# Reshaping a nanobody against a bacterial PEGA domain protein

The target is a bacterial PEGA domain-containing protein, or possibly one domain of it. The site spans strands and loops rich in proline and glutamate, offering nonpolar rings beside negative charges.

Target sequence: MSYEYLVVKFPQQRPVLLNGEPMGETNVKLELEGGSYEVTLGPPPDFKPEKHQIDLRHTAASRPLRIEFEVI

Starting nanobody: QVQLQESGGGLVQAGGSLRLSCKASGITISPYIMTWYRQAPGKERELVALISKRSRTYTVDSVKGRFTISRDNVQNTVYLEMNNLKPEDTAVYYCNAHNRSRKEDYWGQGTQVTVSS

All structures here are models, and every verdict on binding is calculated from them, not measured. Residues are numbered sequentially along each chain, without an antibody scheme. Each mutant is built from and compared with the reference, the best design so far.

## R56S+R100Q

The nanobody's Arg56, in CDR2, rests on target Glu21 and Pro22, while Arg100, in CDR3, forms a salt bridge with target Glu38 and touches Thr40. What happens when both become neutral?

Predicted affinity hardly moves, and the reference stays. Gln100 loses the bridge, but Ser56 gains a hydrogen bond to target Glu21, which may compensate.

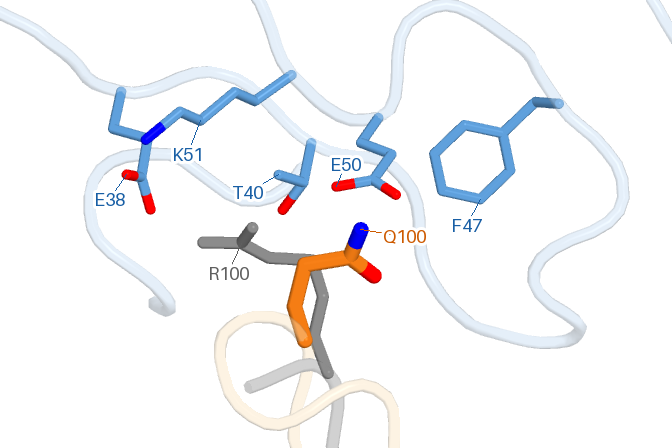
R100Q, with the old side chain gray, the new one orange, and target residues including Glu38, Thr40 and Glu50 blue. Here and below, any dashes link polar atoms that lie close in one sampled model; the text goes by what most predictions agree on, which may be fewer bonds.

## Y58I+R100K

Tyr58, in CDR2, lies against target Pro15, Pro22 and Glu25. How does isoleucine fare there, with lysine replacing the bridging Arg100?

Computed binding goes down sharply, and no reliable pose emerges. Lysine keeps the charge, so suspicion falls on losing the aromatic ring, a good partner for prolines.

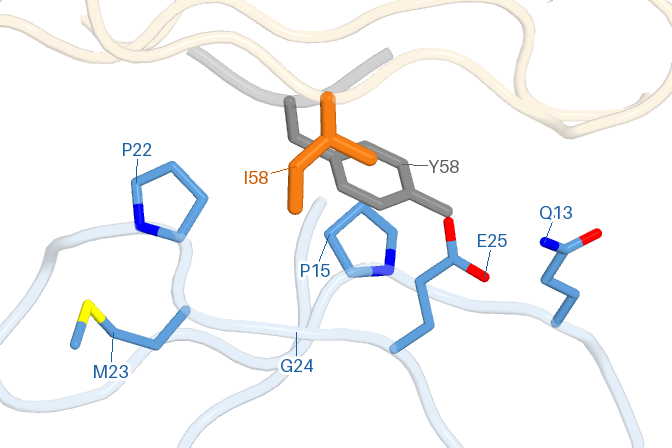
Y58I beside target Pro15, Pro22 and Glu25.

## R56L+Y58R

What if leucine replaces Arg56 over target Glu21 and Pro22, and arginine replaces Tyr58 beside target Glu25?

This is a much poorer predicted binder, with no trustworthy placement. A complementary charge apparently cannot substitute for the ring, although Leu56 may contribute.

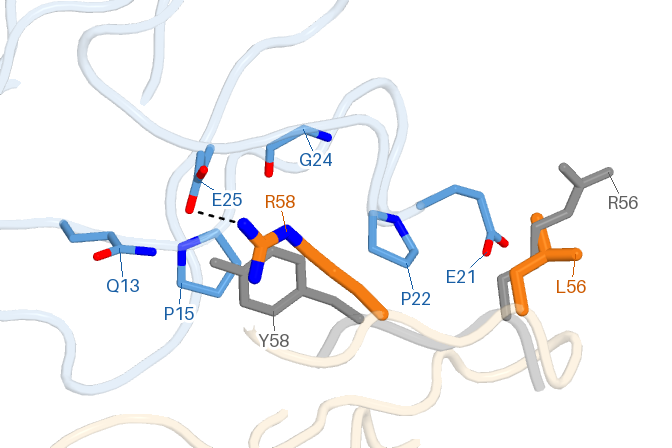
R56L+Y58R near target Pro15, Glu21, Pro22 and Glu25.

## S52G+Y58D

Ser52, in CDR2, hydrogen-bonds to target Glu21. What follows from removing its side chain and exchanging Tyr58's proline-facing ring for aspartate?

Predicted affinity decreases steeply, and the pose is uncertain. Aspartate offers little packing surface and may repel target Glu25.

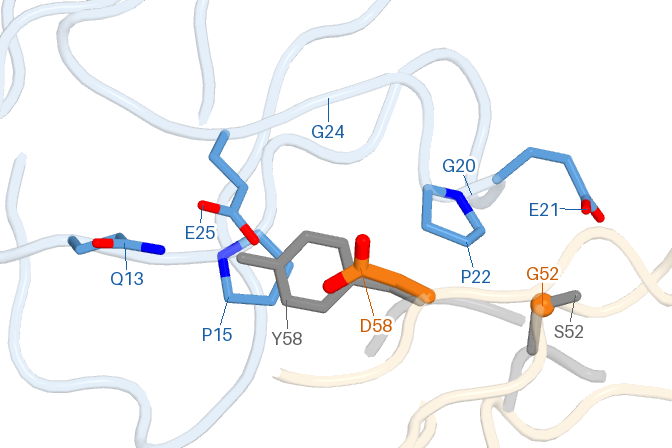
S52G+Y58D with target Pro15, Glu21, Pro22 and Glu25.

## L50Q+R54K

In CDR2, Leu50 covers target Pro22 and Arg54 leans on target Glu21. Do glutamine and lysine suit these places?

The calculation strongly disfavors them and settles on no pose. Lysine is a conservative replacement, so a polar amide at the nonpolar proline contact seems the likelier cause.

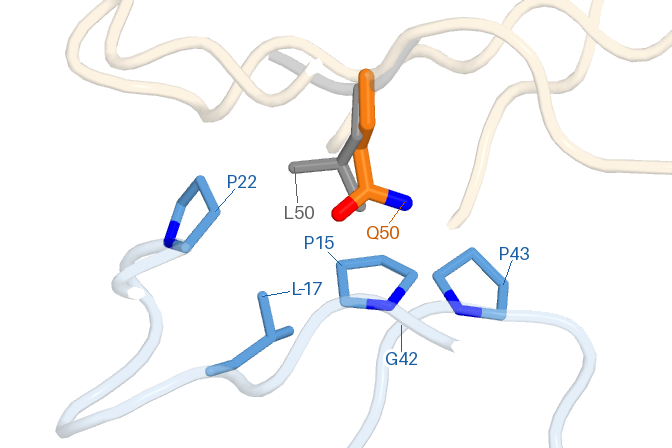
L50Q among target Pro15, Leu17, Pro22 and Pro43.

## Y58W+D105E

Tyr58 meets target Pro15, Pro22 and Glu25, whereas Asp105, in CDR3, has no steady partner. What does enlarging both do?

Computed binding goes up, and this mutant becomes the reference. Trp58 lies on target Pro15 and hydrogen-bonds to Glu25, while Glu105 only grazes target Pro45. The indole, combining a broad face with a donor, probably matters more, though neither replacement is tested alone.

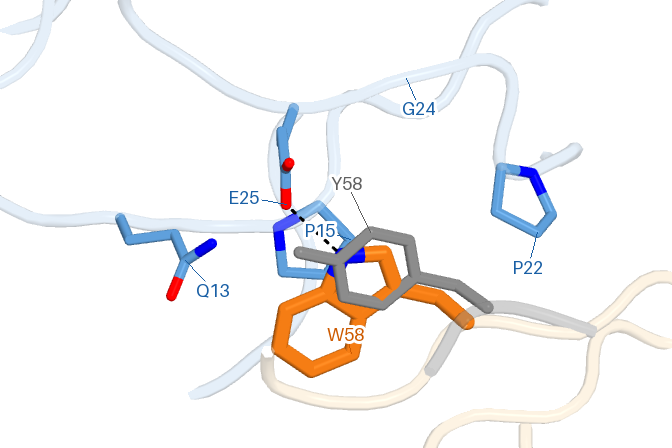
Y58W beside target Pro15, Pro22 and Glu25.

## I33L+R100F

Ile33, in CDR1, just brushes target Leu17 and Gly20. What comes of leucine there, with phenylalanine replacing Arg100 opposite target Glu38?

Predicted affinity is lower. Leu33 reaches target Pro43, and binder Leu50 shifts from target Leu17 to Pro15. Phe100 gives up the salt bridge for only glancing contacts, the likely cost.

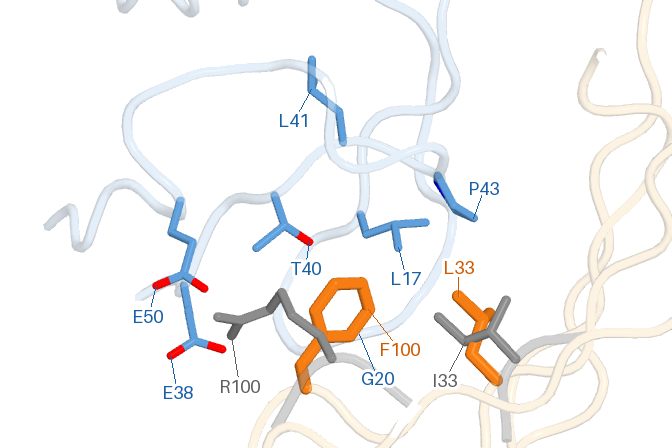
I33L+R100F with target Leu17, Glu38, Thr40 and Pro43.

## S52G+E105I

Ser52 bonds to target Glu21, and Glu105 skims target Pro45. How do glycine and isoleucine compare?

Computed binding is about level, so neither is kept. Ile105 settles on target Pro45, and the backbones of binder Lys53 and Arg54 now hydrogen-bond to target Glu21, perhaps standing in for the lost hydroxyl.

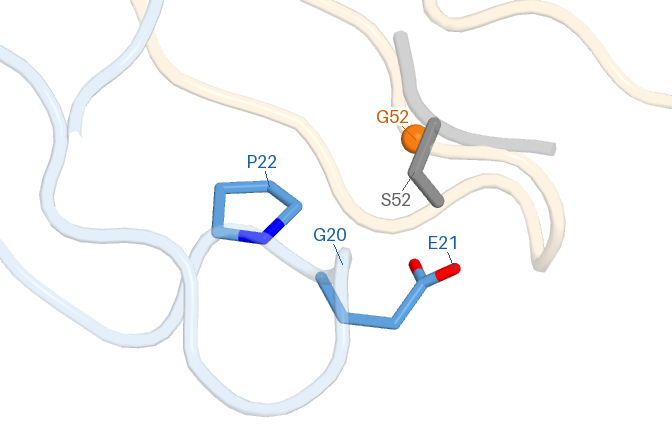
S52G near target Gly20, Glu21 and Pro22.

## L50P+R56S

Leu50 touches target Leu17 and Pro22, and Arg56 spans target Glu21 and Pro22. Can proline and serine take over?

Predicted affinity is far lower, with no dependable pose. Ser56 was tolerated in an earlier pair, which points to Pro50: it shortens the side chain and may distort the backbone.

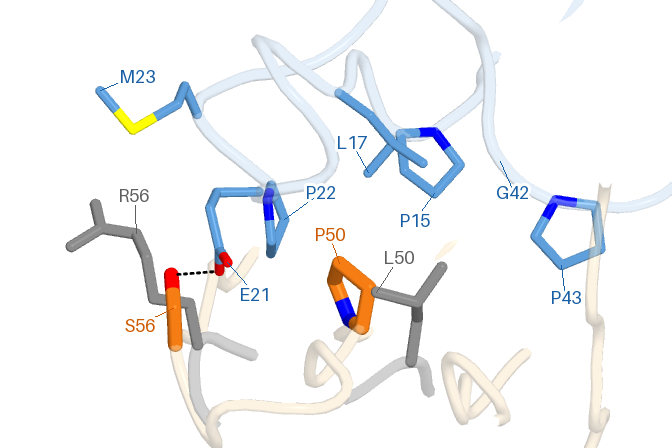
L50P+R56S with target Leu17, Glu21 and Pro22.

## I33F+L50R

Ile33 scarcely reaches target Leu17 and Gly20, while Leu50 sits on target Leu17 and Pro22. What do larger residues bring?

The pair is heavily disfavored by the calculation, and its placement is unclear. Arginine's charge on a nonpolar patch is a plausible cause, as is crowding by Phe33.

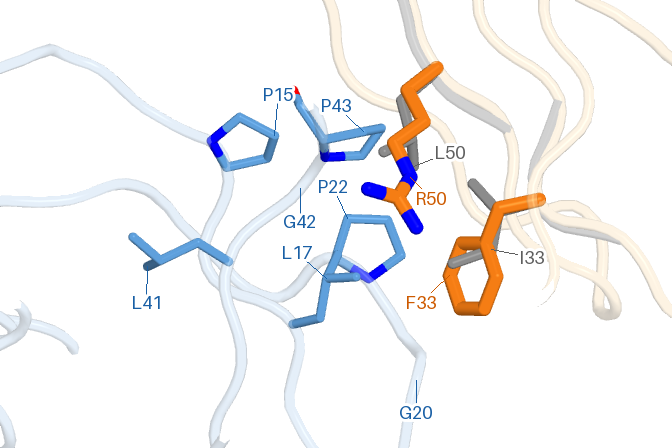
I33F+L50R laid onto the reference's pose, near target Leu17, Pro22 and Pro43.

## T35I+H98Y

Thr35, in CDR1, contacts target Pro43, which His98, in CDR3, only grazes. How does that proline receive isoleucine and tyrosine?

Predicted affinity increases, and both replacements enter the reference. Each presses on target Pro43, suggesting that nonpolar cover for its ring outweighs a lost contact between binder Leu50 and target Leu17.

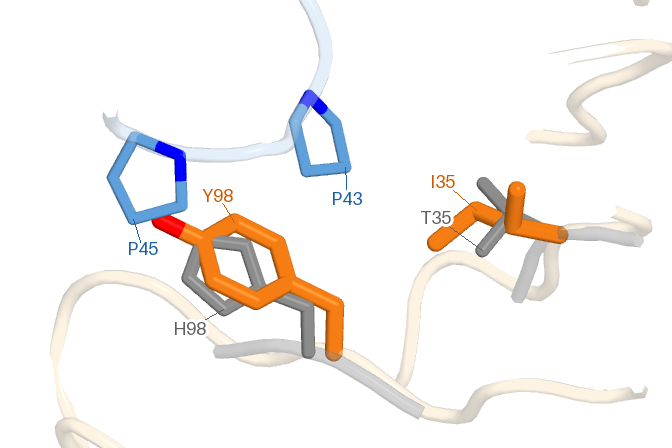
T35I+H98Y beside target Pro43 and Pro45.

## S52F+R54K

Ser52 bonds to target Glu21 and touches Pro22, and Arg54 rests on the same glutamate. What if they become phenylalanine and lysine?

The result is a poorer predicted binder, although Phe52 meets target Pro15, Leu17 and Pro22, and Lys54 forms a salt bridge with target Glu21. The serine's bond disappears, and binder Leu50 and Arg56 leave target Pro22 and Glu21 respectively, so the ring may displace useful neighbors.

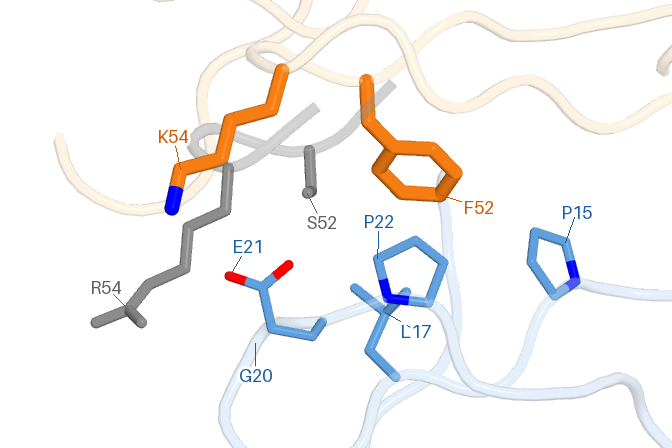
S52F+R54K with target Pro15, Leu17, Glu21 and Pro22.

## S52T+R100Y

Ser52 holds target Glu21, and Arg100 pairs with target Glu38. Where do threonine and tyrosine lead?

Computed binding goes down a long way. Thr52 preserves the hydrogen bond, but Tyr100 merely brushes target Thr40, and binder Leu50 slips from target Pro22 to Pro15. Since the Gln100 mutant tolerated losing the bridge, added bulk at either position may also matter.

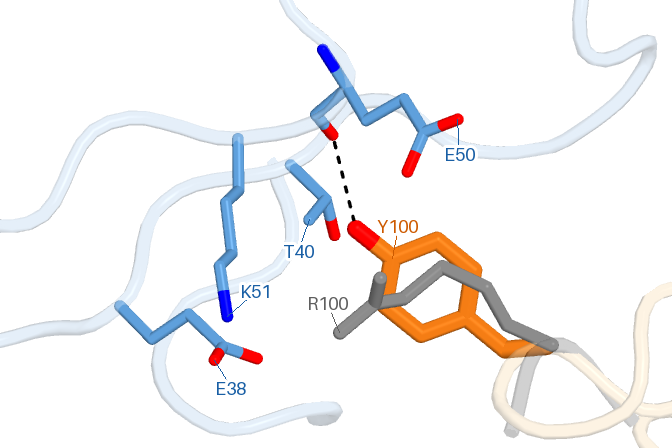
R100Y near target Glu38, Thr40 and Glu50.

## I33L+I35V

Ile33 lightly touches target Leu17 and Gly20, and Ile35 lies on target Pro43. What does reshaping one and trimming the other do?

This is a better predicted binder and the new reference. Leu33 takes up contact with target Pro43 as Val35 recedes, perhaps fitting the ring more comfortably. That also suggests Phe100 was the liability in I33L+R100F.

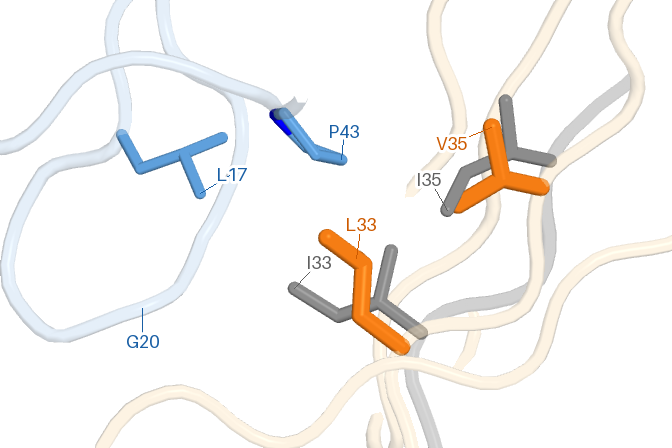
I33L+I35V with target Leu17, Gly20 and Pro43.

## L50T+R100I

Leu50 covers target Pro22, and Arg100 now bridges target Glu38 and Glu50. How do two shorter, branched residues perform?

Predicted affinity decreases greatly. Thr50 hardly reaches target Pro15, and Ile100 turns to target Leu17. Losing proline packing and salt bridges together probably explains the drop.

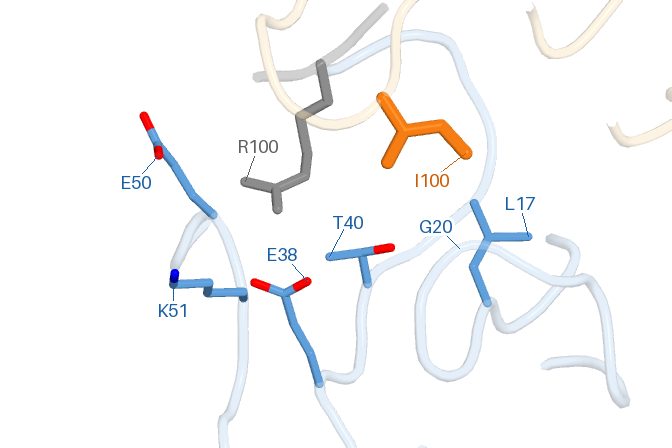
R100I among target Leu17, Glu38, Thr40 and Glu50.

## N99S+S101R

Neither Asn99 nor Ser101, in CDR3, steadily contacts the target. Does adding positive charge here matter to an acidic site?

Predicted affinity is essentially unchanged, and the reference stands. Neither new residue finds a lasting partner, so the charge is presumably too distant.

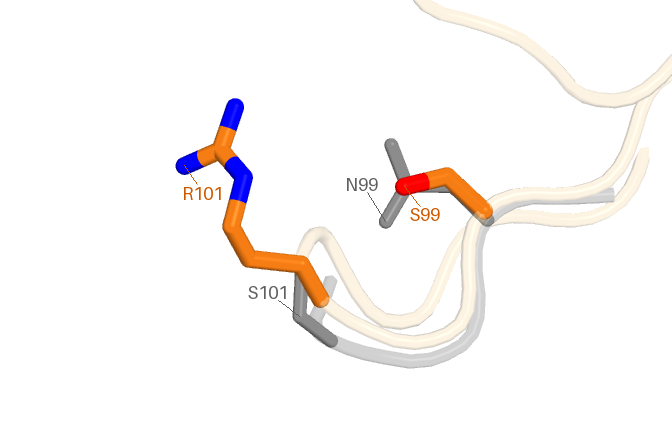
N99S+S101R, with no target residue close enough to draw.

## R56Y+W58F

Arg56 lies along target Glu21, Pro22 and Met23, while Trp58 covers target Pro15 and bonds to Glu25. What do tyrosine and phenylalanine offer?

Computed binding goes down markedly. Tyr56 keeps the same neighbors, and Phe58 touches target Gln13, Arg14 and Pro15 but cannot bond to Glu25. The missing donor, the lost positive charge, or both may be responsible.

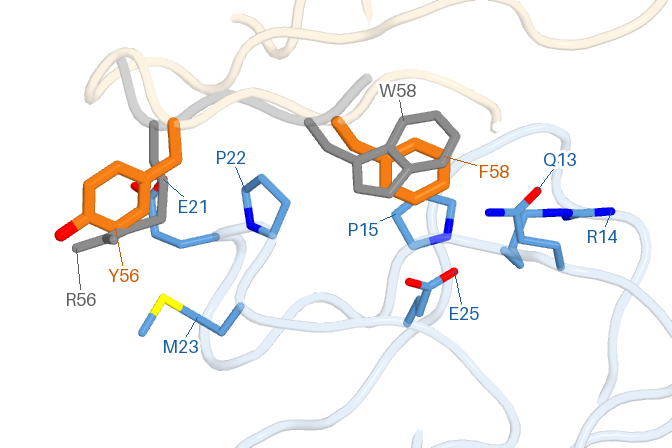
R56Y+W58F with target Pro15, Glu21, Pro22, Met23 and Glu25.

## I33L+T35V+Y58W+H98Y+D105E

The best design overall carries these replacements. Its predicted affinity is far higher than the starting nanobody's, and its interface is modeled with confidence.

Final nanobody: QVQLQESGGGLVQAGGSLRLSCKASGITISPYLMVWYRQAPGKERELVALISKRSRTWTVDSVKGRFTISRDNVQNTVYLEMNNLKPEDTAVYYCNAYNRSRKEEYWGQGTQVTVSS

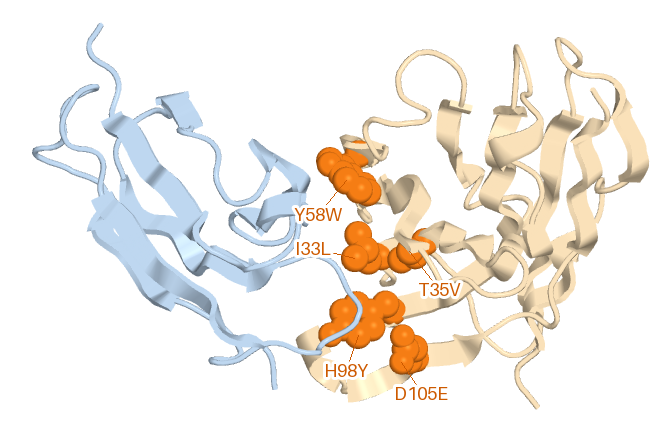
The whole final complex, with the target pale blue, the binder pale orange, and side chains that differ from the start as orange spheres.

What, then, does this target want? The predictions favor nonpolar cover for its prolines: binder Leu33 and Tyr98 on target Pro43, Tyr98 also on target Pro45, and Leu50 on target Pro22. The framework adds Tyr37 on target Pro44 and Leu47 on target Pro15. At binder position 58 they favor an aromatic ring with a hydrogen-bond donor, especially tryptophan, which serves both target Pro15 and Glu25.

For the glutamates, the favored design supplies donors and positive side chains: binder Ser52, Arg54 and Arg56 around target Glu21, Lys64 at target Glu25, and Arg100 between target Glu38 and Glu50.

Because replacements come in pairs, individual blame remains an inference. Still, the predictions argue against polar residues or proline at binder position 50, bulk at 52, loss of the ring or its donor at 58, and aromatic or branched nonpolar residues at 100.